Nanobody substitutions against a putative pentatricopeptide protein from Rosa

Target sequence: MLAAGVAPKSYTYTVLIKGLTADPNFSGDAKKCLLEMMDKGMRPNAATYTAVIESFAKQEDEASEKECKELVEVMMGKGFVPNAKAMMEVLKGRPTPVIRRVMNIVLSKLKG

Starting nanobody (VHH), numbered sequentially rather than by an antibody scheme: EVQLVESGGGLVQAGGSLRLSCVASGISLSDKVLAWYRQPPGNERDWVATIVEDLEFYADSVKGRFTVSRDNAKNTLYLQMNSLEPEDTATYYCWDVINKIWGQGTLVTVSS

Predicted complex (target, then binder):
Amino acid sequence: MLAAGVAPKSYTYTVLIKGLTADPNFSGDAKKCLLEMMDKGMRPNAATYTAVIESFAKQEDEASEKECKELVEVMMGKGFVPNAKAMMEVLKGRPTPVIRRVMNIVLSKLKG
Amino acid sequence: EVQLVESGGGLVQAGGSLRLSCVASGISLSDKVLAWYRQPPGNERDWVATIVEDLEFYADSVKGRFTVSRDNAKNTLYLQMNSLEPEDTATYYCWDVINKIWGQGTLVTVSS
Repeated sequence: MLAAGVAPKSYTYTVLIKGLTADPNFSGDAKKCLLEMMDKGMRPNAATYTAVIESFAKQEDEASEKECKELVEVMMGKGFVPNAKAMMEVLKGRPTPVIRRVMNIVLSKLKG
Repeated sequence: EVQLVESGGGLVQAGGSLRLSCVASGISLSDKVLAWYRQPPGNERDWVATIVEDLEFYADSVKGRFTVSRDNAKNTLYLQMNSLEPEDTATYYCWDVINKIWGQGTLVTVSS
């Protein structure tokens, strides 16, 4: 009786995305990896998608904000709705202006 | 069974104030993310305000004039609307983001 596989694809994507979001020059690459993760049928955890959204929000320009709003729309179009309570837990301890920028992007795009 | 019931709407002159209430039943507000939305005549519903945990979030169009709050003991979400303008005329809804449940709405009409 053999054990199941031990290198799940979602773990690999999560590690990669976390590394990319450490540098704002790679926010676009992090976004692409997140979307690819979803396209392959994986479901990112709140820490993973929050890290990508936060990476754009920290740049504090209109282009980054617009790209991040588009990201949230695409996620919802793929059937993935960000969990606001889980995101607030991930953002615990961040400066309030960062929390507000991230959450305003997400909340403005949550539609019924 | 979960229900959201809005109240407090009415006719008010520009510059006036109203307080809207959304009473929830079948759920506890402390466990949920409820939001205020509004639908101006002939337009789509727009996000107005949300409380997540202990932090308030507002759309730019209402920031500084509206205050969202909650009373967990009464299981009620509030929207205090001050300095009302004719552009605030809309049906106001509370919405449970997670369970995707809307209330029936309460009409606010602001006359000049």

The site on the Rosa protein comprised helical residues from K85 to S108 and the tail, L110 to G112. The nanobody's CDR1 and CDR2 faced the helices, CDR3 reached the tail, and its framework touched both. Every verdict on binding here, like every structure, was computed rather than measured. All substitutions were in the nanobody, each made on the best design so far, called the template.

The first design was V33L+V52Y. V33 in CDR1 had touched target K85, and V52 in CDR2 target K85 and M88. In the model, the pair appeared to improve binding, and it became the template. L33 reached target A84, K85 and M88, while Y52 lay against M88 and hydrogen-bonded to E89. Framework E44 also gained a salt bridge to target K111. The larger side chains probably filled the interface better, though neither was tested alone.

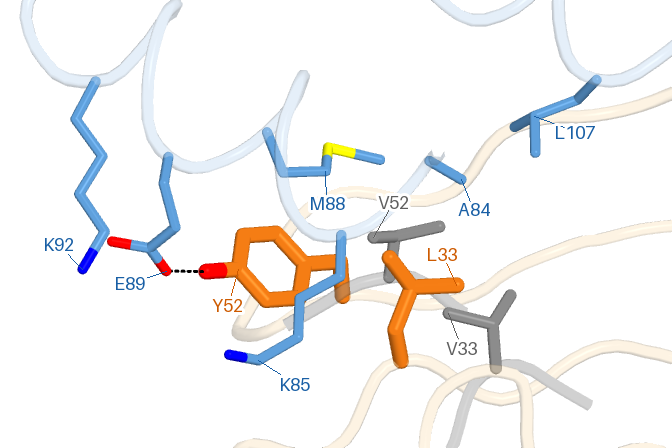
V33L+V52Y, with old side chains gray, new ones orange, and target residues including A84, K85, M88 and E89 blue. Only one of the repeated predictions is pictured each time, with dashes for its possible hydrogen bonds; the text goes by what most predictions agree on, which may be fewer bonds.

F57I replaced a CDR2 ring that rested against target M88, I99, R100, M103 and L107. The predicted interaction suffered badly, and the nanobody could not be placed reliably. This template may have depended on the ring to cover that largely hydrophobic patch.

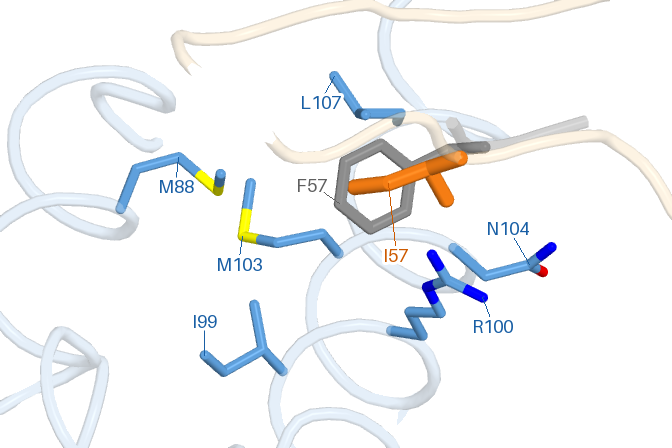
F57I beside target M88, R100, M103 and L107.

L33F+F57Y added a hydroxyl to that ring and enlarged the leucine touching target A84, K85 and M88. Predicted affinity was severely compromised. No trustworthy complex emerged, so crowding at either position was only a guess.

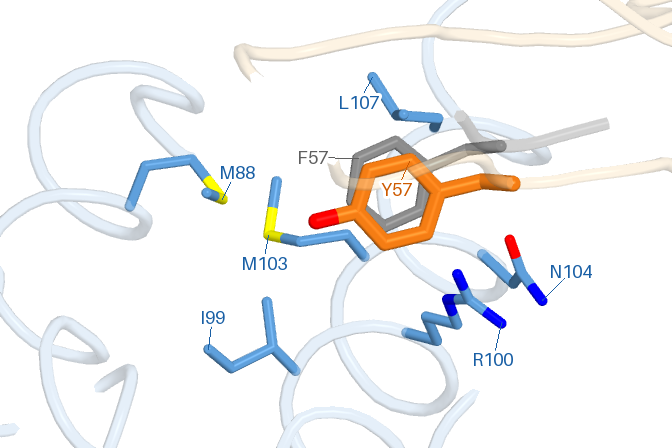
F57Y with target M88, I99, M103 and L107.

Y52H+F57I+I98L changed the same phenylalanine, the tyrosine bonded to target E89, and a CDR3 isoleucine against target K85. The short version: much worse predicted binding. With no dependable pose, the three effects could not be separated, though F57I had been damaging by itself.

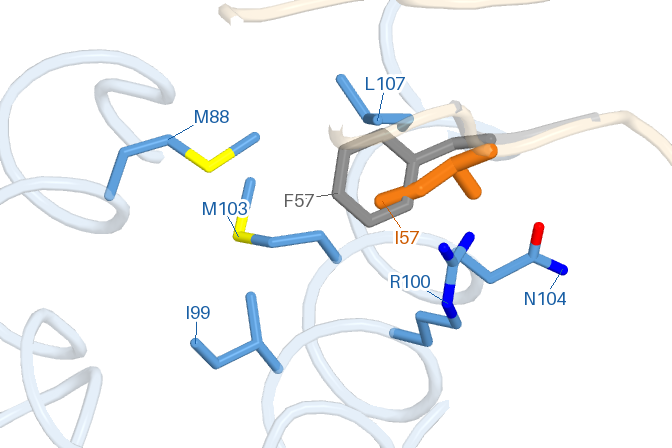
F57I overlaid on the template's pose, near target M88, M103 and L107.

F57Y+Y58S altered the ring on the hydrophobic patch and its neighbor, which grazed target N104. The variant seemed, by prediction, to bind far less strongly than the template. Its placement was uncertain, but burying a hydroxyl among nonpolar side chains may have been costly.

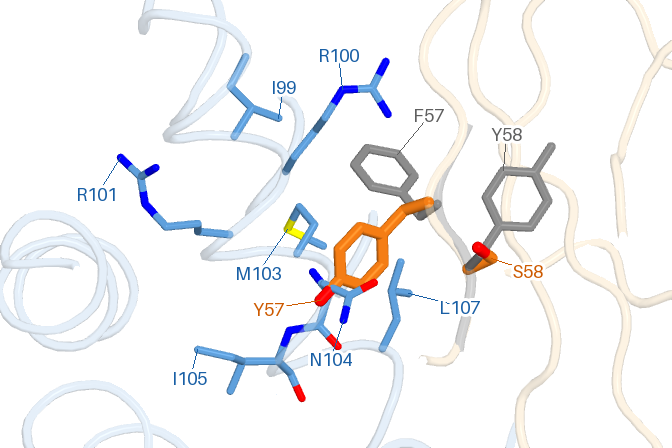
F57Y+Y58S on the template's pose, with target R100, M103, N104 and L107.

L33A+F57I shrank two side chains that both touched target M88. When binding was modelled, the pair hurt it greatly. No convincing arrangement was found, perhaps because too much nonpolar surface had gone.

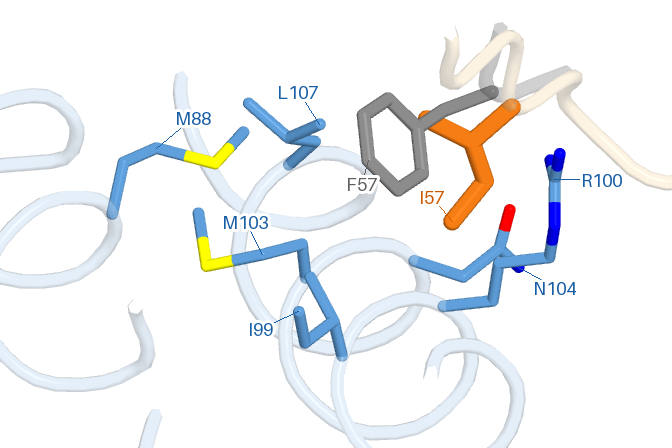
F57I superimposed on the template's pose, beside target M88, I99 and L107.

E53D+F57M shortened a CDR2 glutamate that brushed target K92 and put a flexible chain on the hydrophobic patch. In the model, this left the nanobody much worse at binding. D53 made no lasting contact, and M57 held target M103 and L107 but lost M88, I99 and R100. Incomplete coverage of the patch was the likely cause.

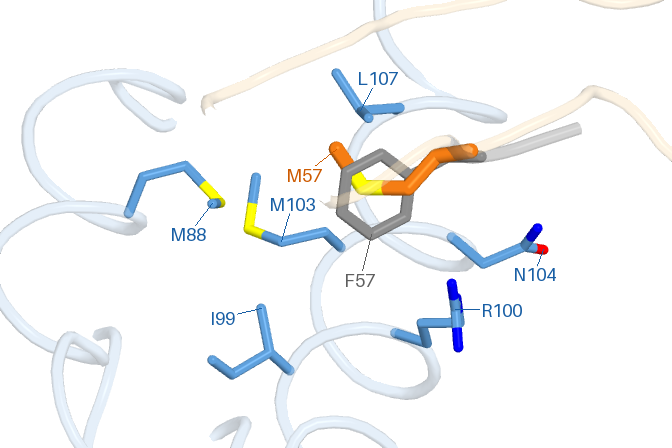
F57M among target M88, R100, M103 and L107.

I98N made the CDR3 residue against target K85 polar. The predicted interaction benefited, and the substitution was kept. N98 still touched K85, while nanobody Y37 gained a hydrogen bond to the target's G112 backbone and nanobody E53 a salt bridge to target K92. An amide may have suited the lysine's charged surroundings better than a hydrocarbon did.

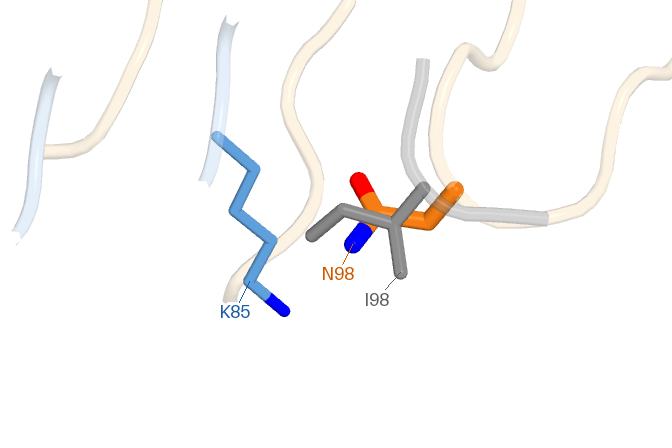
I98N next to target K85.

L33F+F57Y was tried on this template, where L33 touched target A84 and F57 covered the same patch. Expected affinity was heavily compromised, with no credible pose. N98 evidently did not offset whatever the bulkier pair cost.

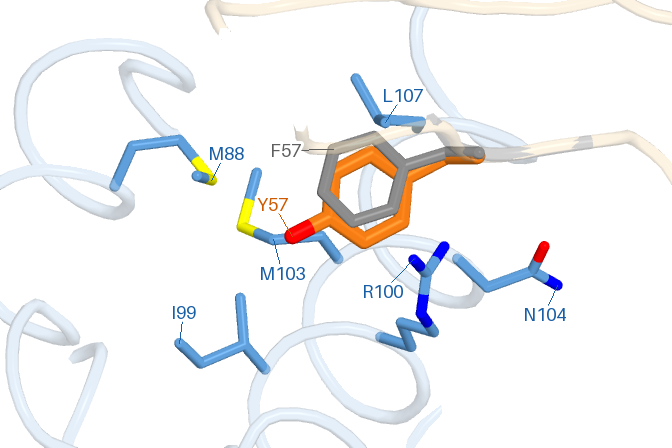
F57Y laid onto the template's pose, facing target M88, R100 and L107.

E53G+L55I removed the side chain paired with target K92 and reshaped a CDR2 leucine touching target I99. In short, the prediction was better binding, and both were carried forward. G53 had no stable partner, I55 touched target I99 and R100, and nanobody Y58 gained a backbone hydrogen bond to target N104. Glycine's flexibility or isoleucine's branching may have settled the loop enough to outweigh the lost salt bridge.

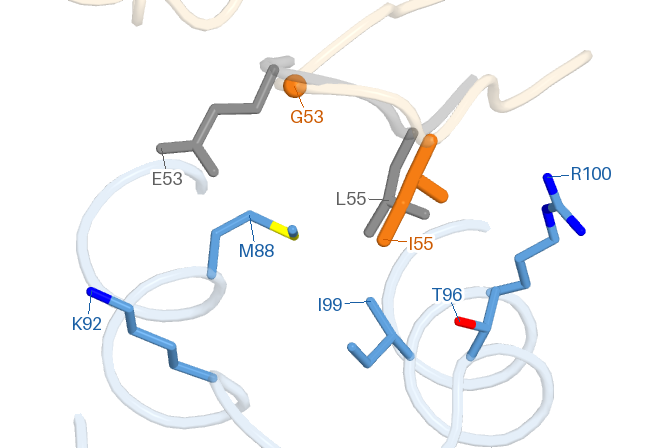
E53G+L55I near target K92, T96, I99 and R100.

D31E+Y52H changed a CDR1 aspartate that skimmed target K85 and the tyrosine on target M88 and E89. The modelled variant seemed to bind about as strongly as the template, which stayed. E31 made no persistent contact, and H52 kept M88 without bonding to E89, suggesting that this hydrogen bond was dispensable here.

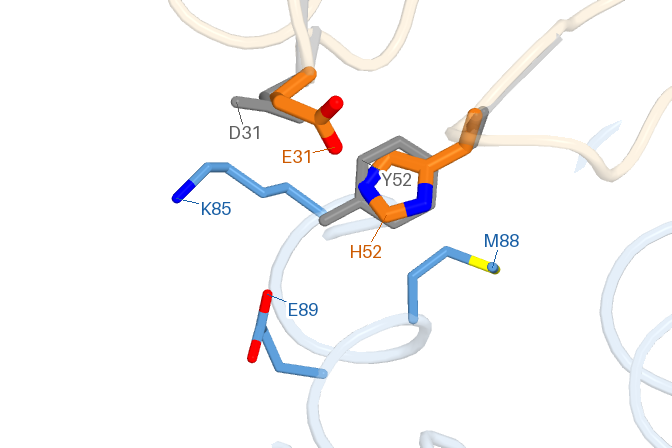
D31E+Y52H with target K85, M88 and E89.

S30R+K32S+F57I changed two CDR1 residues lacking regular target contacts, plus the ring on the hydrophobic patch. Together they helped computed binding and became the template. I57 touched target M88, R100, M103, N104 and L107, and framework D46 gained a salt bridge to target K111, while R30 and S32 stayed unengaged. Since F57I alone had done badly earlier, the CDR1 changes or the intervening substitutions probably accommodated it. The contacts did not show how.

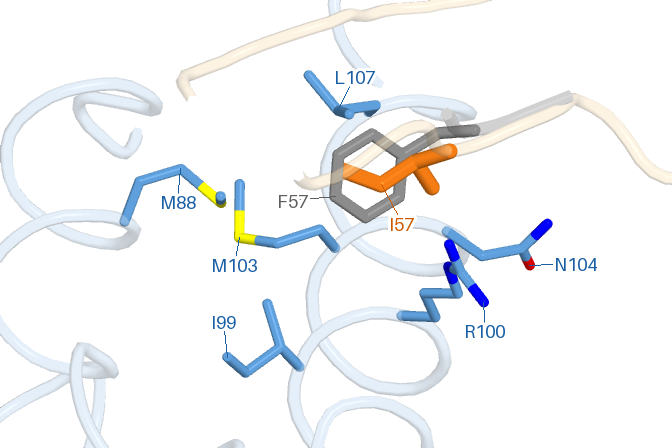
F57I against target M88, R100, M103, N104 and L107.

D31S+W95L replaced the aspartate near target K85 and a CDR3 tryptophan on target G112. In the model, binding appeared no better or worse, and neither was kept. S31 had no consistent contact and L95 still reached G112, so a large ring seemed unnecessary there.

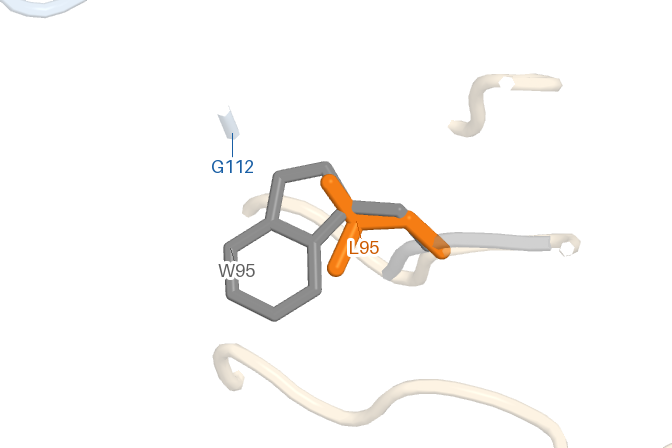
W95L beside target G112.

I55S+W95L changed that tryptophan along with the isoleucine, by now against target M88 and T96. The predicted interaction suffered greatly. The nanobody took a different pose, with S55 hydrogen-bonding to target T12 and the P8 backbone, and L95 against target F26. Because W95L had just been tolerated, losing the hydrophobic side chain at 55 was the likelier cause.

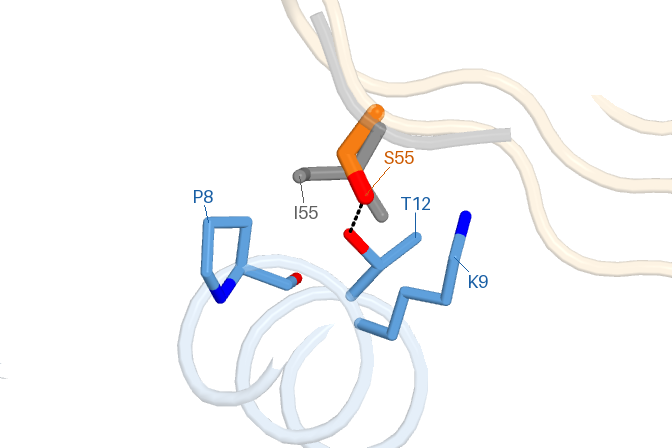
I55S near target P8, K9 and T12, with the template laid onto the variant's pose.

Y52H+E56Q changed the tyrosine on target K85, M88 and E89, and a glutamate whose backbone bonded to target R100. Predicted affinity was sharply compromised. Q56 kept that bond, but H52 touched only M88, nanobody I57 lost target L107, and nanobody D60 sat near the like-charged target E65. Y52H had been tolerated in an earlier pairing, so the lost charge at 56 or the newer background may have mattered.

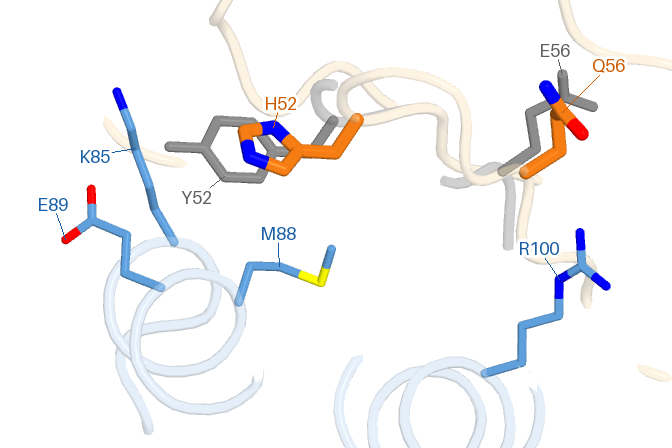
Y52H+E56Q with target K85, M88, E89 and R100.

T50S+Y52E trimmed a CDR2 threonine on target L107 and made the same tyrosine acidic. The short version: no expected change in binding, so the template stayed. S50 only grazed L107. E52 touched target M88 and formed a salt bridge with K85, a gain possibly cancelled by repulsion from target E89.

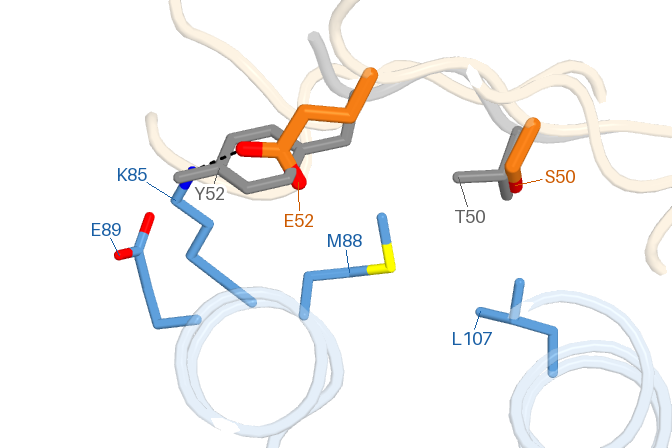
T50S+Y52E beside target K85, M88, E89 and L107.

I57T+N98H changed the isoleucine on the hydrophobic patch and the asparagine on target K85. The variant was predicted to bind far less strongly than the template and had no reliable placement. Threonine was plausibly too small and polar for the patch, although histidine could have contributed.

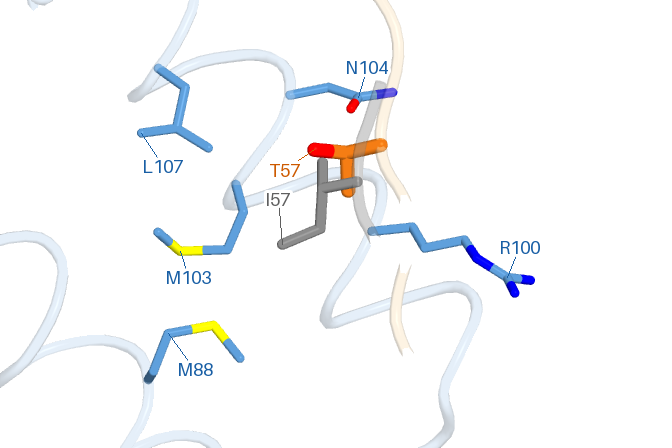
I57T facing target M88, M103, N104 and L107.

T50D+N98L replaced the residues touching target L107 and K85, respectively. In the computed evaluation, the pair hurt binding severely and left the pose unresolved. A charge against leucine, a hydrocarbon back beside lysine, or both could have been responsible.

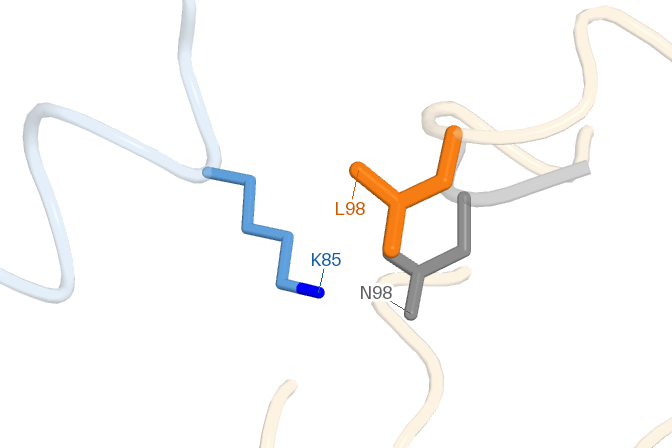
N98L overlaid on the template's pose, next to target K85.

The best design overall carried S30R+K32S+V33L+V52Y+E53G+L55I+F57I+I98N. It was predicted to bind far better than the starting nanobody, with a confidently modelled interface.

Its sequence: EVQLVESGGGLVQAGGSLRLSCVASGISLRDSLLAWYRQPPGNERDWVATIYGDIEIYADSVKGRFTVSRDNAKNTLYLQMNSLEPEDTATYYCWDVNNKIWGQGTLVTVSS

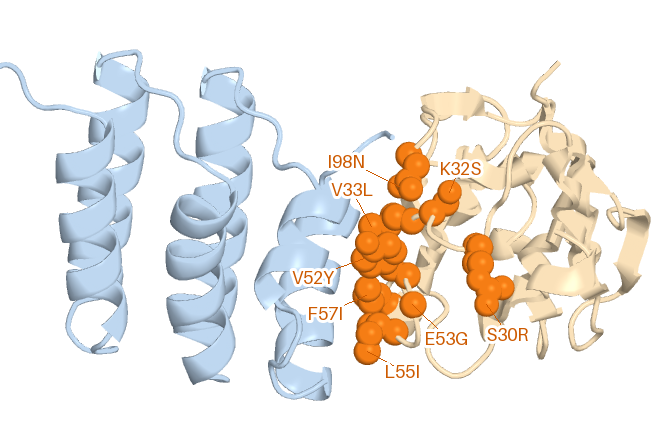
The whole final complex, with the target pale blue, the nanobody pale orange, and side chains that differ from the start as orange spheres.

The predictions favored a hydrophobic CDR2 surface over target M88, M103 and L107. Nanobody position 57 was central, taking phenylalanine in the early templates and isoleucine only in a later background, supported by isoleucine at 55. Around target K85 they favored leucine at 33, tyrosine at 52 and asparagine at 98, the only gain isolated by a single substitution. Position 52 sometimes tolerated histidine or glutamate, and 31 and 95 also had some latitude.

The favored interface also used framework residues that were never varied: aromatic W47 on target N104, L107 and S108, Y37 and W102 on the tail, and acidic E44 and D46 at target K111. The predictions disfavored designs with tyrosine, methionine or threonine at nanobody position 57, serine at 55, or aspartate at 50. Each came with another substitution, but together they argued for keeping the target's hydrophobic patch fully covered and placing new polar groups at its charged edges.